Side-chain replacements in a nanobody designed against YajD

The starting design was a 116-residue nanobody, modelled against a patch of helix and loop on the putative HNH nuclease YajD.

Target sequence: MNSPPWRAWYKTARWRALRLTIFLRDLFTCQKCRLIEGDTSKLVCDHIIPHRGDERLFWDENNLQTLCKRCHDTVKQAAEQASLRTRGVWH

Starting nanobody: QLQLVESGGGLVQAGGSMRLSCAASGSISGYIFGWHRQAPGKQRELVAAIYGGRTGYDDSVKGRFTISRDNTKNTVYLQMNSLKVEDTAVYYCARLPLSGSEKGYWGQGTQVTVSS

A model of the two together, with the target as the first chain:
């Protein structure tokens, strides 16, 4: 069973270099909350438009932004809650 | 233990130029370095950063300031051109952590004063 090829893209030297390029471009500043985070382990290089395996969208610097881990997790949690509501789980 | 020593600050007329140096006691290769500044009554702000030949700048200094490094001298530089009175601050060199287990390090700062 082959895994989606885009999962491997996150583990490449190309991705690690791109990630740091975006952090430097954004001066290590979270684009949602505007706080500066100097510890890159607490930052996420986030795809603005979900790439869904599209290689062009995955590697596009204009489709990437710096988020702190808190803002990234918050956006992820909000998307999960909205998905649950649209499935009619709540009464 | 890494030590960072800033130098090159002083008094300069608006429109002038100045170059700051940050001498590190150890290798700078493979680390993120930045120049921060703190004006009186303001919070310290990151204005320039460098890693792996790549650079980033705050919008307030873009086009006027250039961060660079010399790995053989373990030195990071900030070339400041077209200086403005609002650039007056204490300037600090810092090594930014690459991961949660790495320590950040700061220099003691060098004063830059821009007079009109």
């Amino acid at each position: 069973m082959n895994s989606p090829p885009w999962r491997a893209w996150y583990k490449t030297a190309r991705w690690r270099a791109l990630r740091l390029t975006i952090f430097l471009r954004d001066l290590f500043t979270c684009q949602k909350c505007r706080l500066i985070e100097g510890d890159t382990s607490k930052l996420v290089c986030d795809h603005i438009i979900p790439h869904r395996g599209d290689e062009r969208l995955f590697w596009d610097e204009n489709n990437l932004q710096t988020l702190c881990k808190r803002c990234h997790d918050t956006v992820k949690q909000a998307a999960e809650q909205a998905s649950l509501r649209t499935r009619g789980v709540w009464h | 233990q890494l030590q960072l020593v800033e130098s090159g600050g002083g008094l300069v007329q608006a429109g002038g130029s100045m170059r700051l140096s940050c001498a590190a006691s150890g290798s700078i290769s493979g680390y993120i370095f930045g120049w921060h500044r703190q004006a009186p009554g303001k919070q310290r702000e990151l204005v320039a950063a460098i890693y792996g030949g790549r650079t980033g700048y705050d919008d307030s200094v873009k086009g006027r300031f250039t961060i660079s490094r010399d790995n053989t001298k373990n030195t990071v530089y900030l070339q400041m051109n077209s200086l403005k009175v609002e650039d007056t601050a204490v300037y600090y060199c810092a090594r930014l952590p690459l991961s949660g287990s790495e320590k950040g390090y700061w220099g003691q700062g060098t004063q830059v004063t821009v007079s009109s």

Residues were numbered sequentially along each chain, without an antibody scheme. In the binder's CDR2, Tyr51 and Arg54 lay along the target helix bearing Leu20, Thr21 and Leu24. Target Phe28 was surrounded by binder Ile32, Ala49 and Leu96, while framework Leu46 rested against target Leu27 and Ile36. CDR3 met the target stretch from Gly38 to Ser41 through Pro97 and through backbone hydrogen bonds from Leu98 and Gly100. All structures and binding effects described here were computed, and would need to be confirmed by experiment.

The first mutant, Pro97Asp in CDR3, was predicted to improve binding greatly. Proline had rested against target Gly38 and Asp39, whereas aspartate only grazed Gly38; elsewhere, binder Arg54 gained contact with target Ala17. These contacts hardly explained so large a gain, although releasing proline's backbone constraint may have let the loop settle differently. This mutant became the parent sequence.

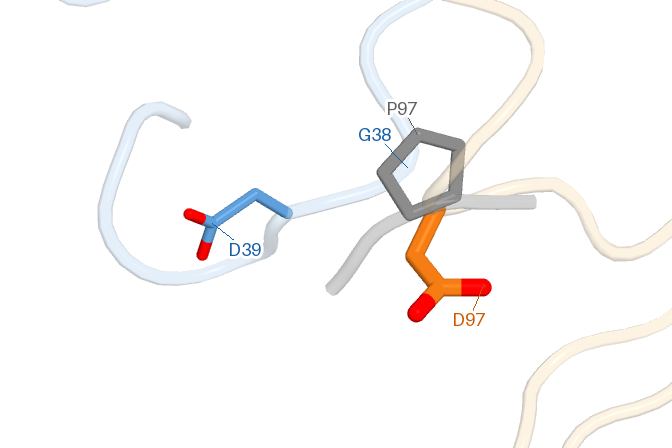
Pro97Asp beside target Gly38 and Asp39, with the old binder laid onto the new pose, the old side chain gray, the new one orange and target residues blue. Dashes in these pictures mark polar contacts in a single prediction; the text counts only contacts that most of the models share.

With Arg54Val in CDR2, the modelled interaction became much weaker. Arginine had lain along target Ala17, Leu20 and Leu24, while valine met Thr21 and Leu24. Valine branches close to the backbone, which may have suited this loop poorly.

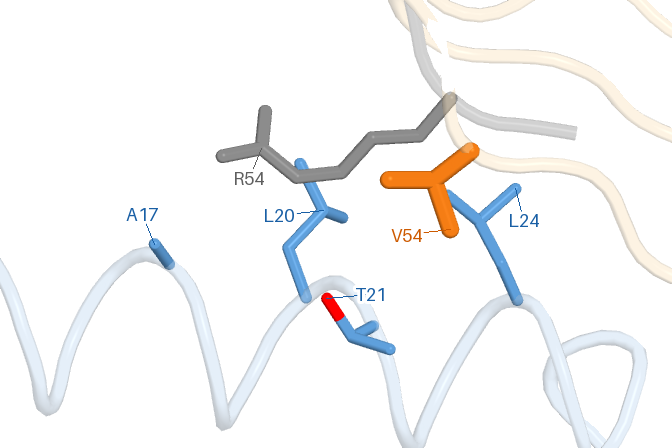
Arg54Val beside target Ala17, Leu20, Thr21 and Leu24.

Gly56Ile, also in CDR2, was predicted to impair binding severely. Glycine had brushed target Leu24 and Leu27, and the mutant could not be placed reliably on the target. Having no side chain, glycine probably allowed a close approach that isoleucine obstructed.

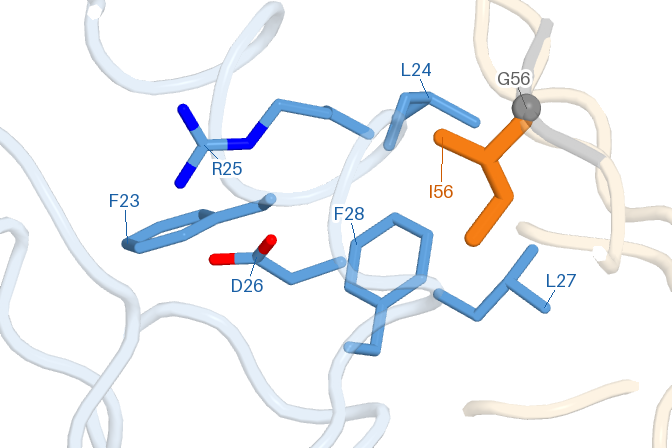
Gly56Ile laid onto the parent's pose, with target residues Phe23 to Phe28.

The CDR2 replacement Ile50Pro made the modelled interaction far weaker. Isoleucine had made only marginal contact with target Leu24, yet the mutant had no dependable binding pose. Proline lacks an amide hydrogen and restricts the backbone, so it may have distorted the segment carrying binder Ala49 and Tyr51.

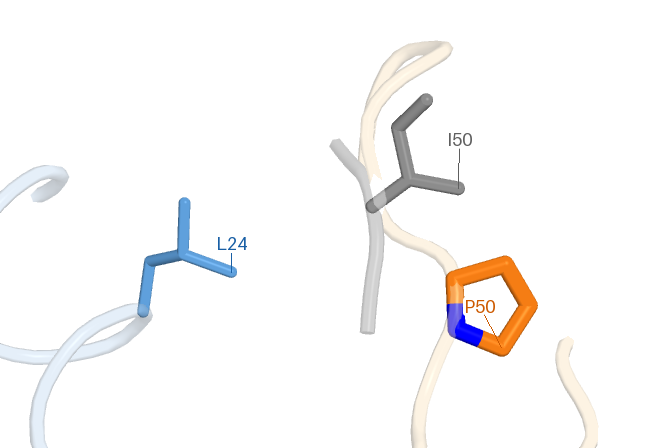
Ile50Pro near target Leu24.

A large loss of predicted binding followed Tyr51Phe in CDR2. Tyrosine had contacted target Leu20, and phenylalanine kept that contact and added Leu24. The missing hydroxyl group evidently mattered, but the contacts did not reveal why.

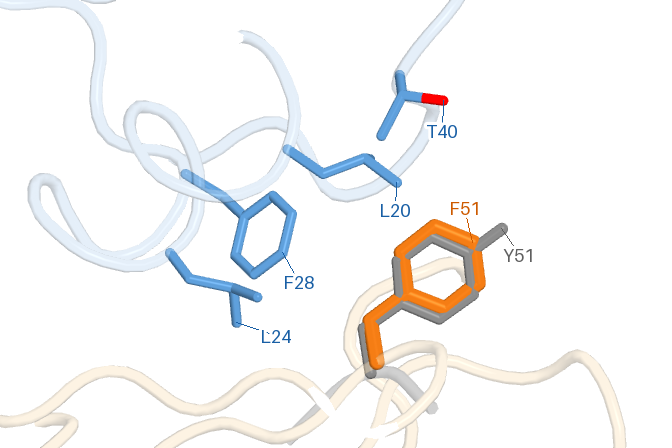
Tyr51Phe among target Leu20, Leu24, Phe28 and Thr40.

In CDR3, Asp97Arg sharply weakened the modelled interaction. Aspartate had skimmed target Gly38, and arginine similarly skimmed Gly38 and Asp39. A positive side chain might have seemed a good partner for target Asp39, but no salt bridge appeared, and local charge pairing did not explain the result.

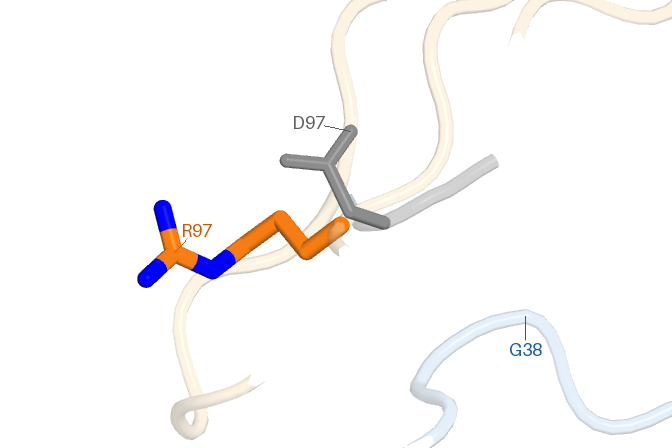
Asp97Arg near target Gly38, with the old binder laid onto the new pose.

Ser99Gly was predicted to impair binding. Neither residue held a steady contact with the target, so the effect was presumably indirect, perhaps through the extra flexibility that glycine gave CDR3. The parent sequence still carried Pro97Asp alone.

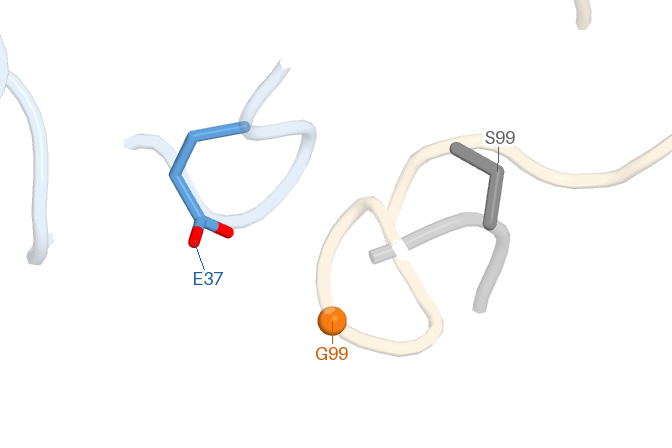
Ser99Gly near target Glu37, with the old binder laid onto the new pose.

Arg54Lys left the modelled interaction about as strong as before. Lysine, also long and positively charged, preserved the contacts with target Ala17, Leu20 and Leu24 and formed a hydrogen bond to Thr21. Binder Leu96 also gained a backbone hydrogen bond with target Gly38. The added bonds brought no clear advantage, and the replacement was not kept.

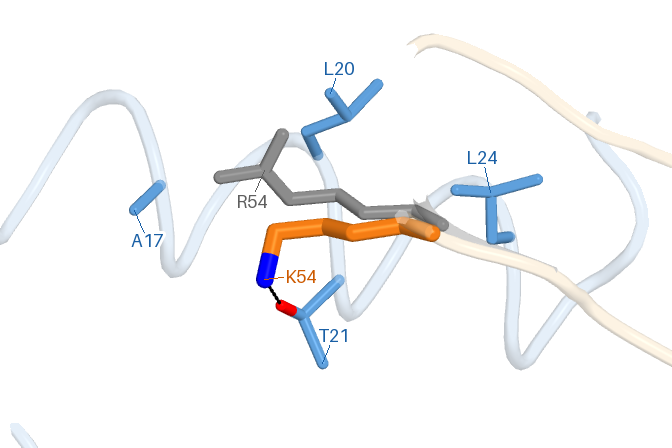
Arg54Lys alongside target Ala17, Leu20, Thr21 and Leu24.

With Ile32Thr in CDR1, the modelled interaction grew stronger. Threonine retained isoleucine's contact with target Phe28 and also reached Gly38, forming a hydrogen bond to its backbone. A small side chain with both a methyl and a hydroxyl group plausibly suited this boundary between an aromatic ring and exposed backbone. Binder Tyr51 gained contact with target Thr40, binder Asp97 settled against target Gly38, and binder Leu96 exchanged its contact with target Phe28 for a backbone hydrogen bond with Gly38. The parent sequence now carried Ile32Thr and Pro97Asp.

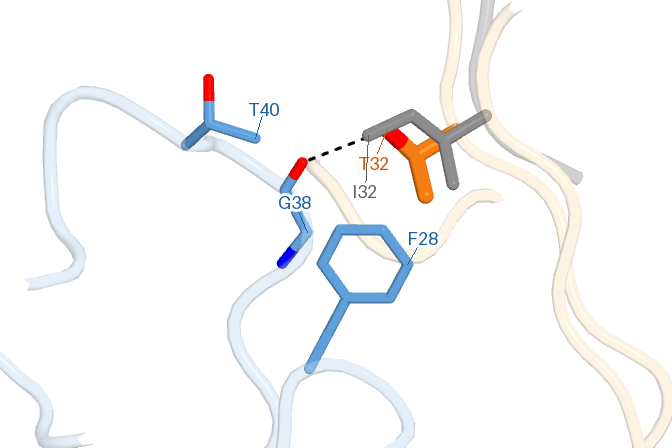
Ile32Thr with target Phe28, Gly38 and Thr40.

Predicted binding was essentially unchanged by Arg54Ser. Where arginine had spanned target Ala17, Leu20 and Leu24, serine only grazed the leucines, and binder Tyr51 lost contact with target Phe28 and Thr40. A long side chain at position 54 therefore seemed dispensable, although the parent sequence kept arginine.

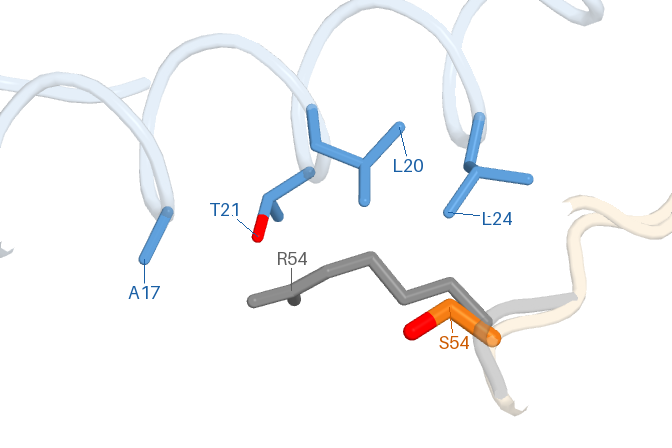
Arg54Ser facing target Ala17, Leu20, Thr21 and Leu24.

The CDR3 mutant Leu96Phe was predicted to impair binding greatly. Leucine had fitted against target Ile36 while its backbone bonded to that of Gly38; with phenylalanine, no reliable arrangement of the complex emerged. The larger, rigid ring may not have fitted the same space.

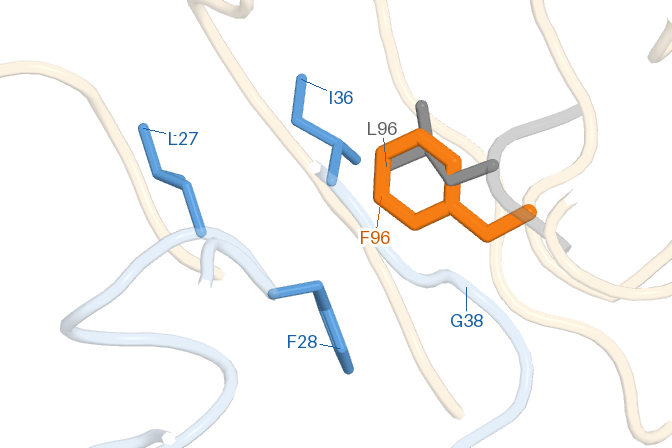
Leu96Phe among target Leu27, Phe28, Ile36 and Gly38.

Arg54Phe made little difference to predicted binding and was not carried forward. The ring covered target Ala17, Leu20 and Leu24 as arginine had, suggesting that this largely nonpolar helix face did not require a charge. Elsewhere, binder Leu96 shifted from target Ile36 to Phe28, and binder Tyr51 lost its contact with Phe28.

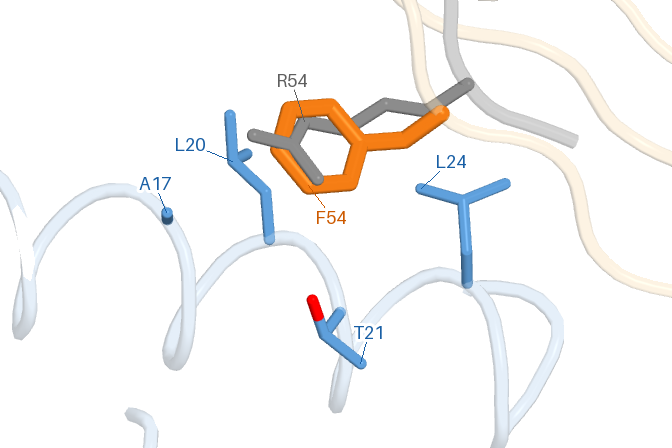
Arg54Phe beside target Ala17, Leu20, Thr21 and Leu24.

The modelled interaction became far weaker with Leu96Val. Valine touched target Phe28 but lacked leucine's contact with Ile36 and its backbone bond to Gly38. Binder Thr32 also lost its contact and hydrogen bond with target Gly38, and binder Ala49 parted from target Phe28. A new contact and hydrogen bond between binder Arg54 and target Thr21 did not compensate. Hydrophobicity alone was apparently insufficient at position 96, where leucine's length and shape seemed to support neighbouring contacts.

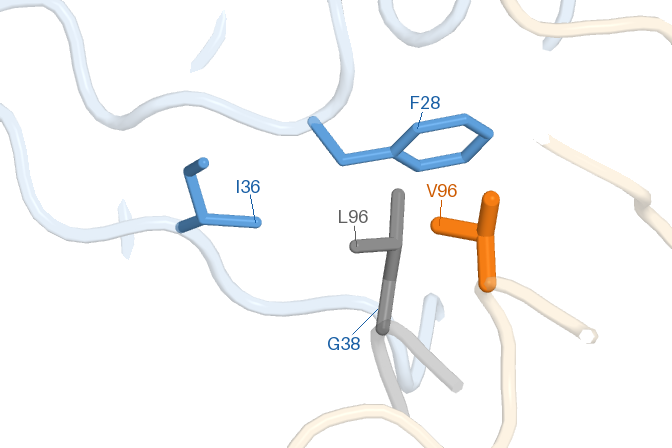
Leu96Val with target Phe28, Ile36 and Gly38.

Tyr57Val in CDR2 neither improved nor impaired predicted binding appreciably. Tyrosine had lightly touched target Leu24 and Leu27, and valine just reached Leu27, so the ring had probably contributed little. The parent sequence stayed as it was.

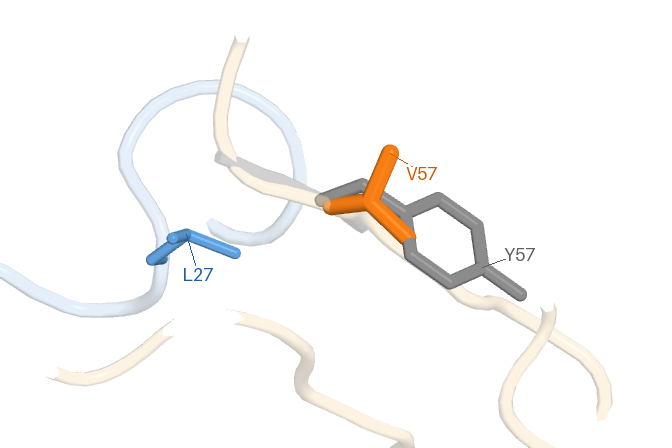
Tyr57Val near target Leu27.

Leu96His weakened the modelled interaction greatly. In place of leucine's fit against target Ile36 and its backbone bond to Gly38, the mutant offered no trustworthy pose. A flat, polar imidazole ring was probably a poor match for this hydrophobic site in both shape and chemistry.

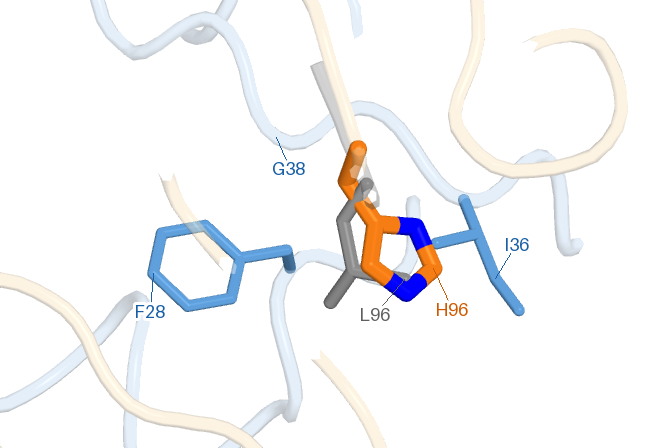
Leu96His laid onto the parent's pose, with target Phe28, Ile36 and Gly38.

After Ile50Leu, the modelled interaction remained about the same, and the replacement was not retained. Neither side chain made lasting contact with the target. Unlike proline, leucine presumably preserved the local backbone structure.

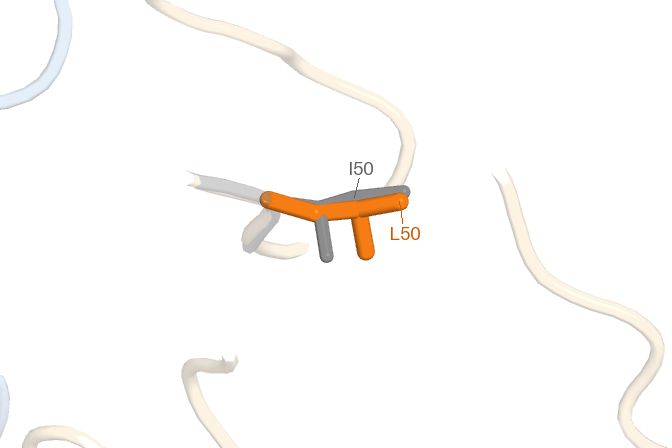
Ile50Leu, with no target residue close enough to be drawn.

Tyr51Phe, repeated in the parent sequence containing Thr32, was again predicted to impair binding severely. Tyrosine now contacted target Leu20, Phe28 and Thr40, and the phenylalanine mutant could not be positioned with confidence. The hydroxyl group thus appeared important in both backgrounds, although no hydrogen bond from it to the target was identified.

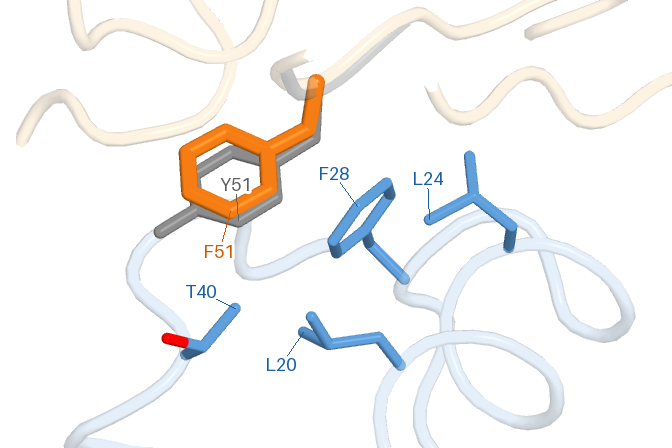
Tyr51Phe laid onto the parent's pose, with target Leu20, Leu24, Phe28 and Thr40.

Gly56Trp made the modelled interaction much weaker. Glycine had sat just within reach of target Leu24 and Leu27, whereas tryptophan gave no convincing pose. As with isoleucine, the likely cause was a lack of room for a bulky side chain.

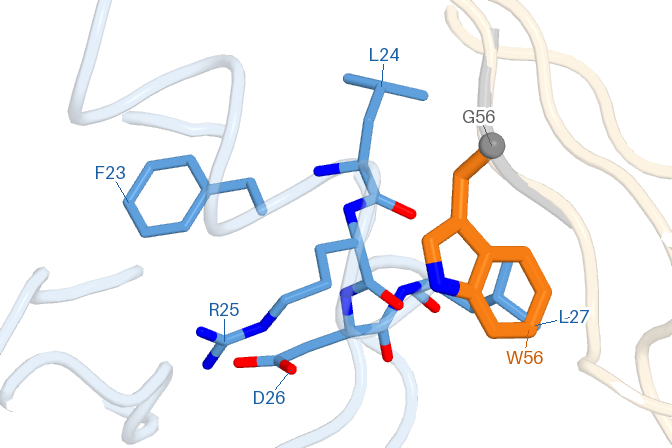
Gly56Trp laid onto the parent's pose, with target residues Phe23 to Leu27.

The best design overall carried Ile32Thr and Pro97Asp. Its modelled interaction was much stronger than that of the starting design, and its interface was predicted with moderate confidence.

Final nanobody: QLQLVESGGGLVQAGGSMRLSCAASGSISGYTFGWHRQAPGKQRELVAAIYGGRTGYDDSVKGRFTISRDNTKNTVYLQMNSLKVEDTAVYYCARLDLSGSEKGYWGQGTQVTVSS

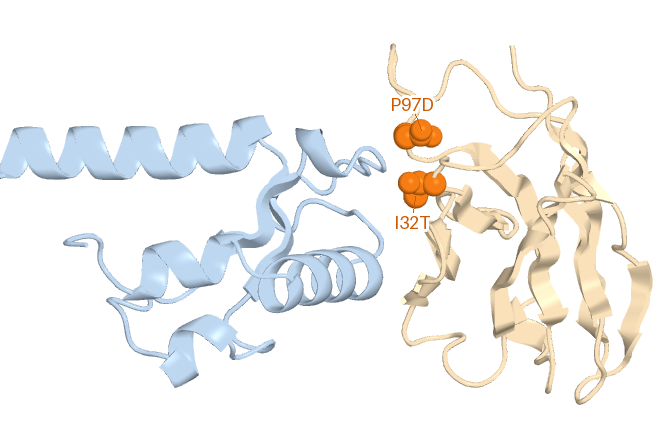
The whole final complex, with the target pale blue, the binder pale orange and the side chains of Thr32 and Asp97 as orange spheres.

Taken together, the predictions favored a binder that covered the target's hydrophobic Leu20, Leu24, Leu27, Phe28 and Ile36 while forming hydrogen bonds to the backbone of Gly38. On the binder, this meant leucine at position 96 against target Ile36, tyrosine with its hydroxyl group at 51, and the small, polar threonine at 32 beside target Phe28 and Gly38. Aspartate was strongly preferred to proline or arginine at binder position 97, for reasons the contacts left unclear. Binder Leu46 and Ala49 supplied further nonpolar contacts but were never varied.

The predictions allowed more freedom at binder position 54, where arginine, lysine, serine and phenylalanine performed similarly, and they tolerated valine at 57 and leucine at 50. They disfavored bulky side chains in place of Gly56, rings or the shorter valine at 96, phenylalanine at 51, valine at 54, proline at 50 and, less strongly, glycine at 99.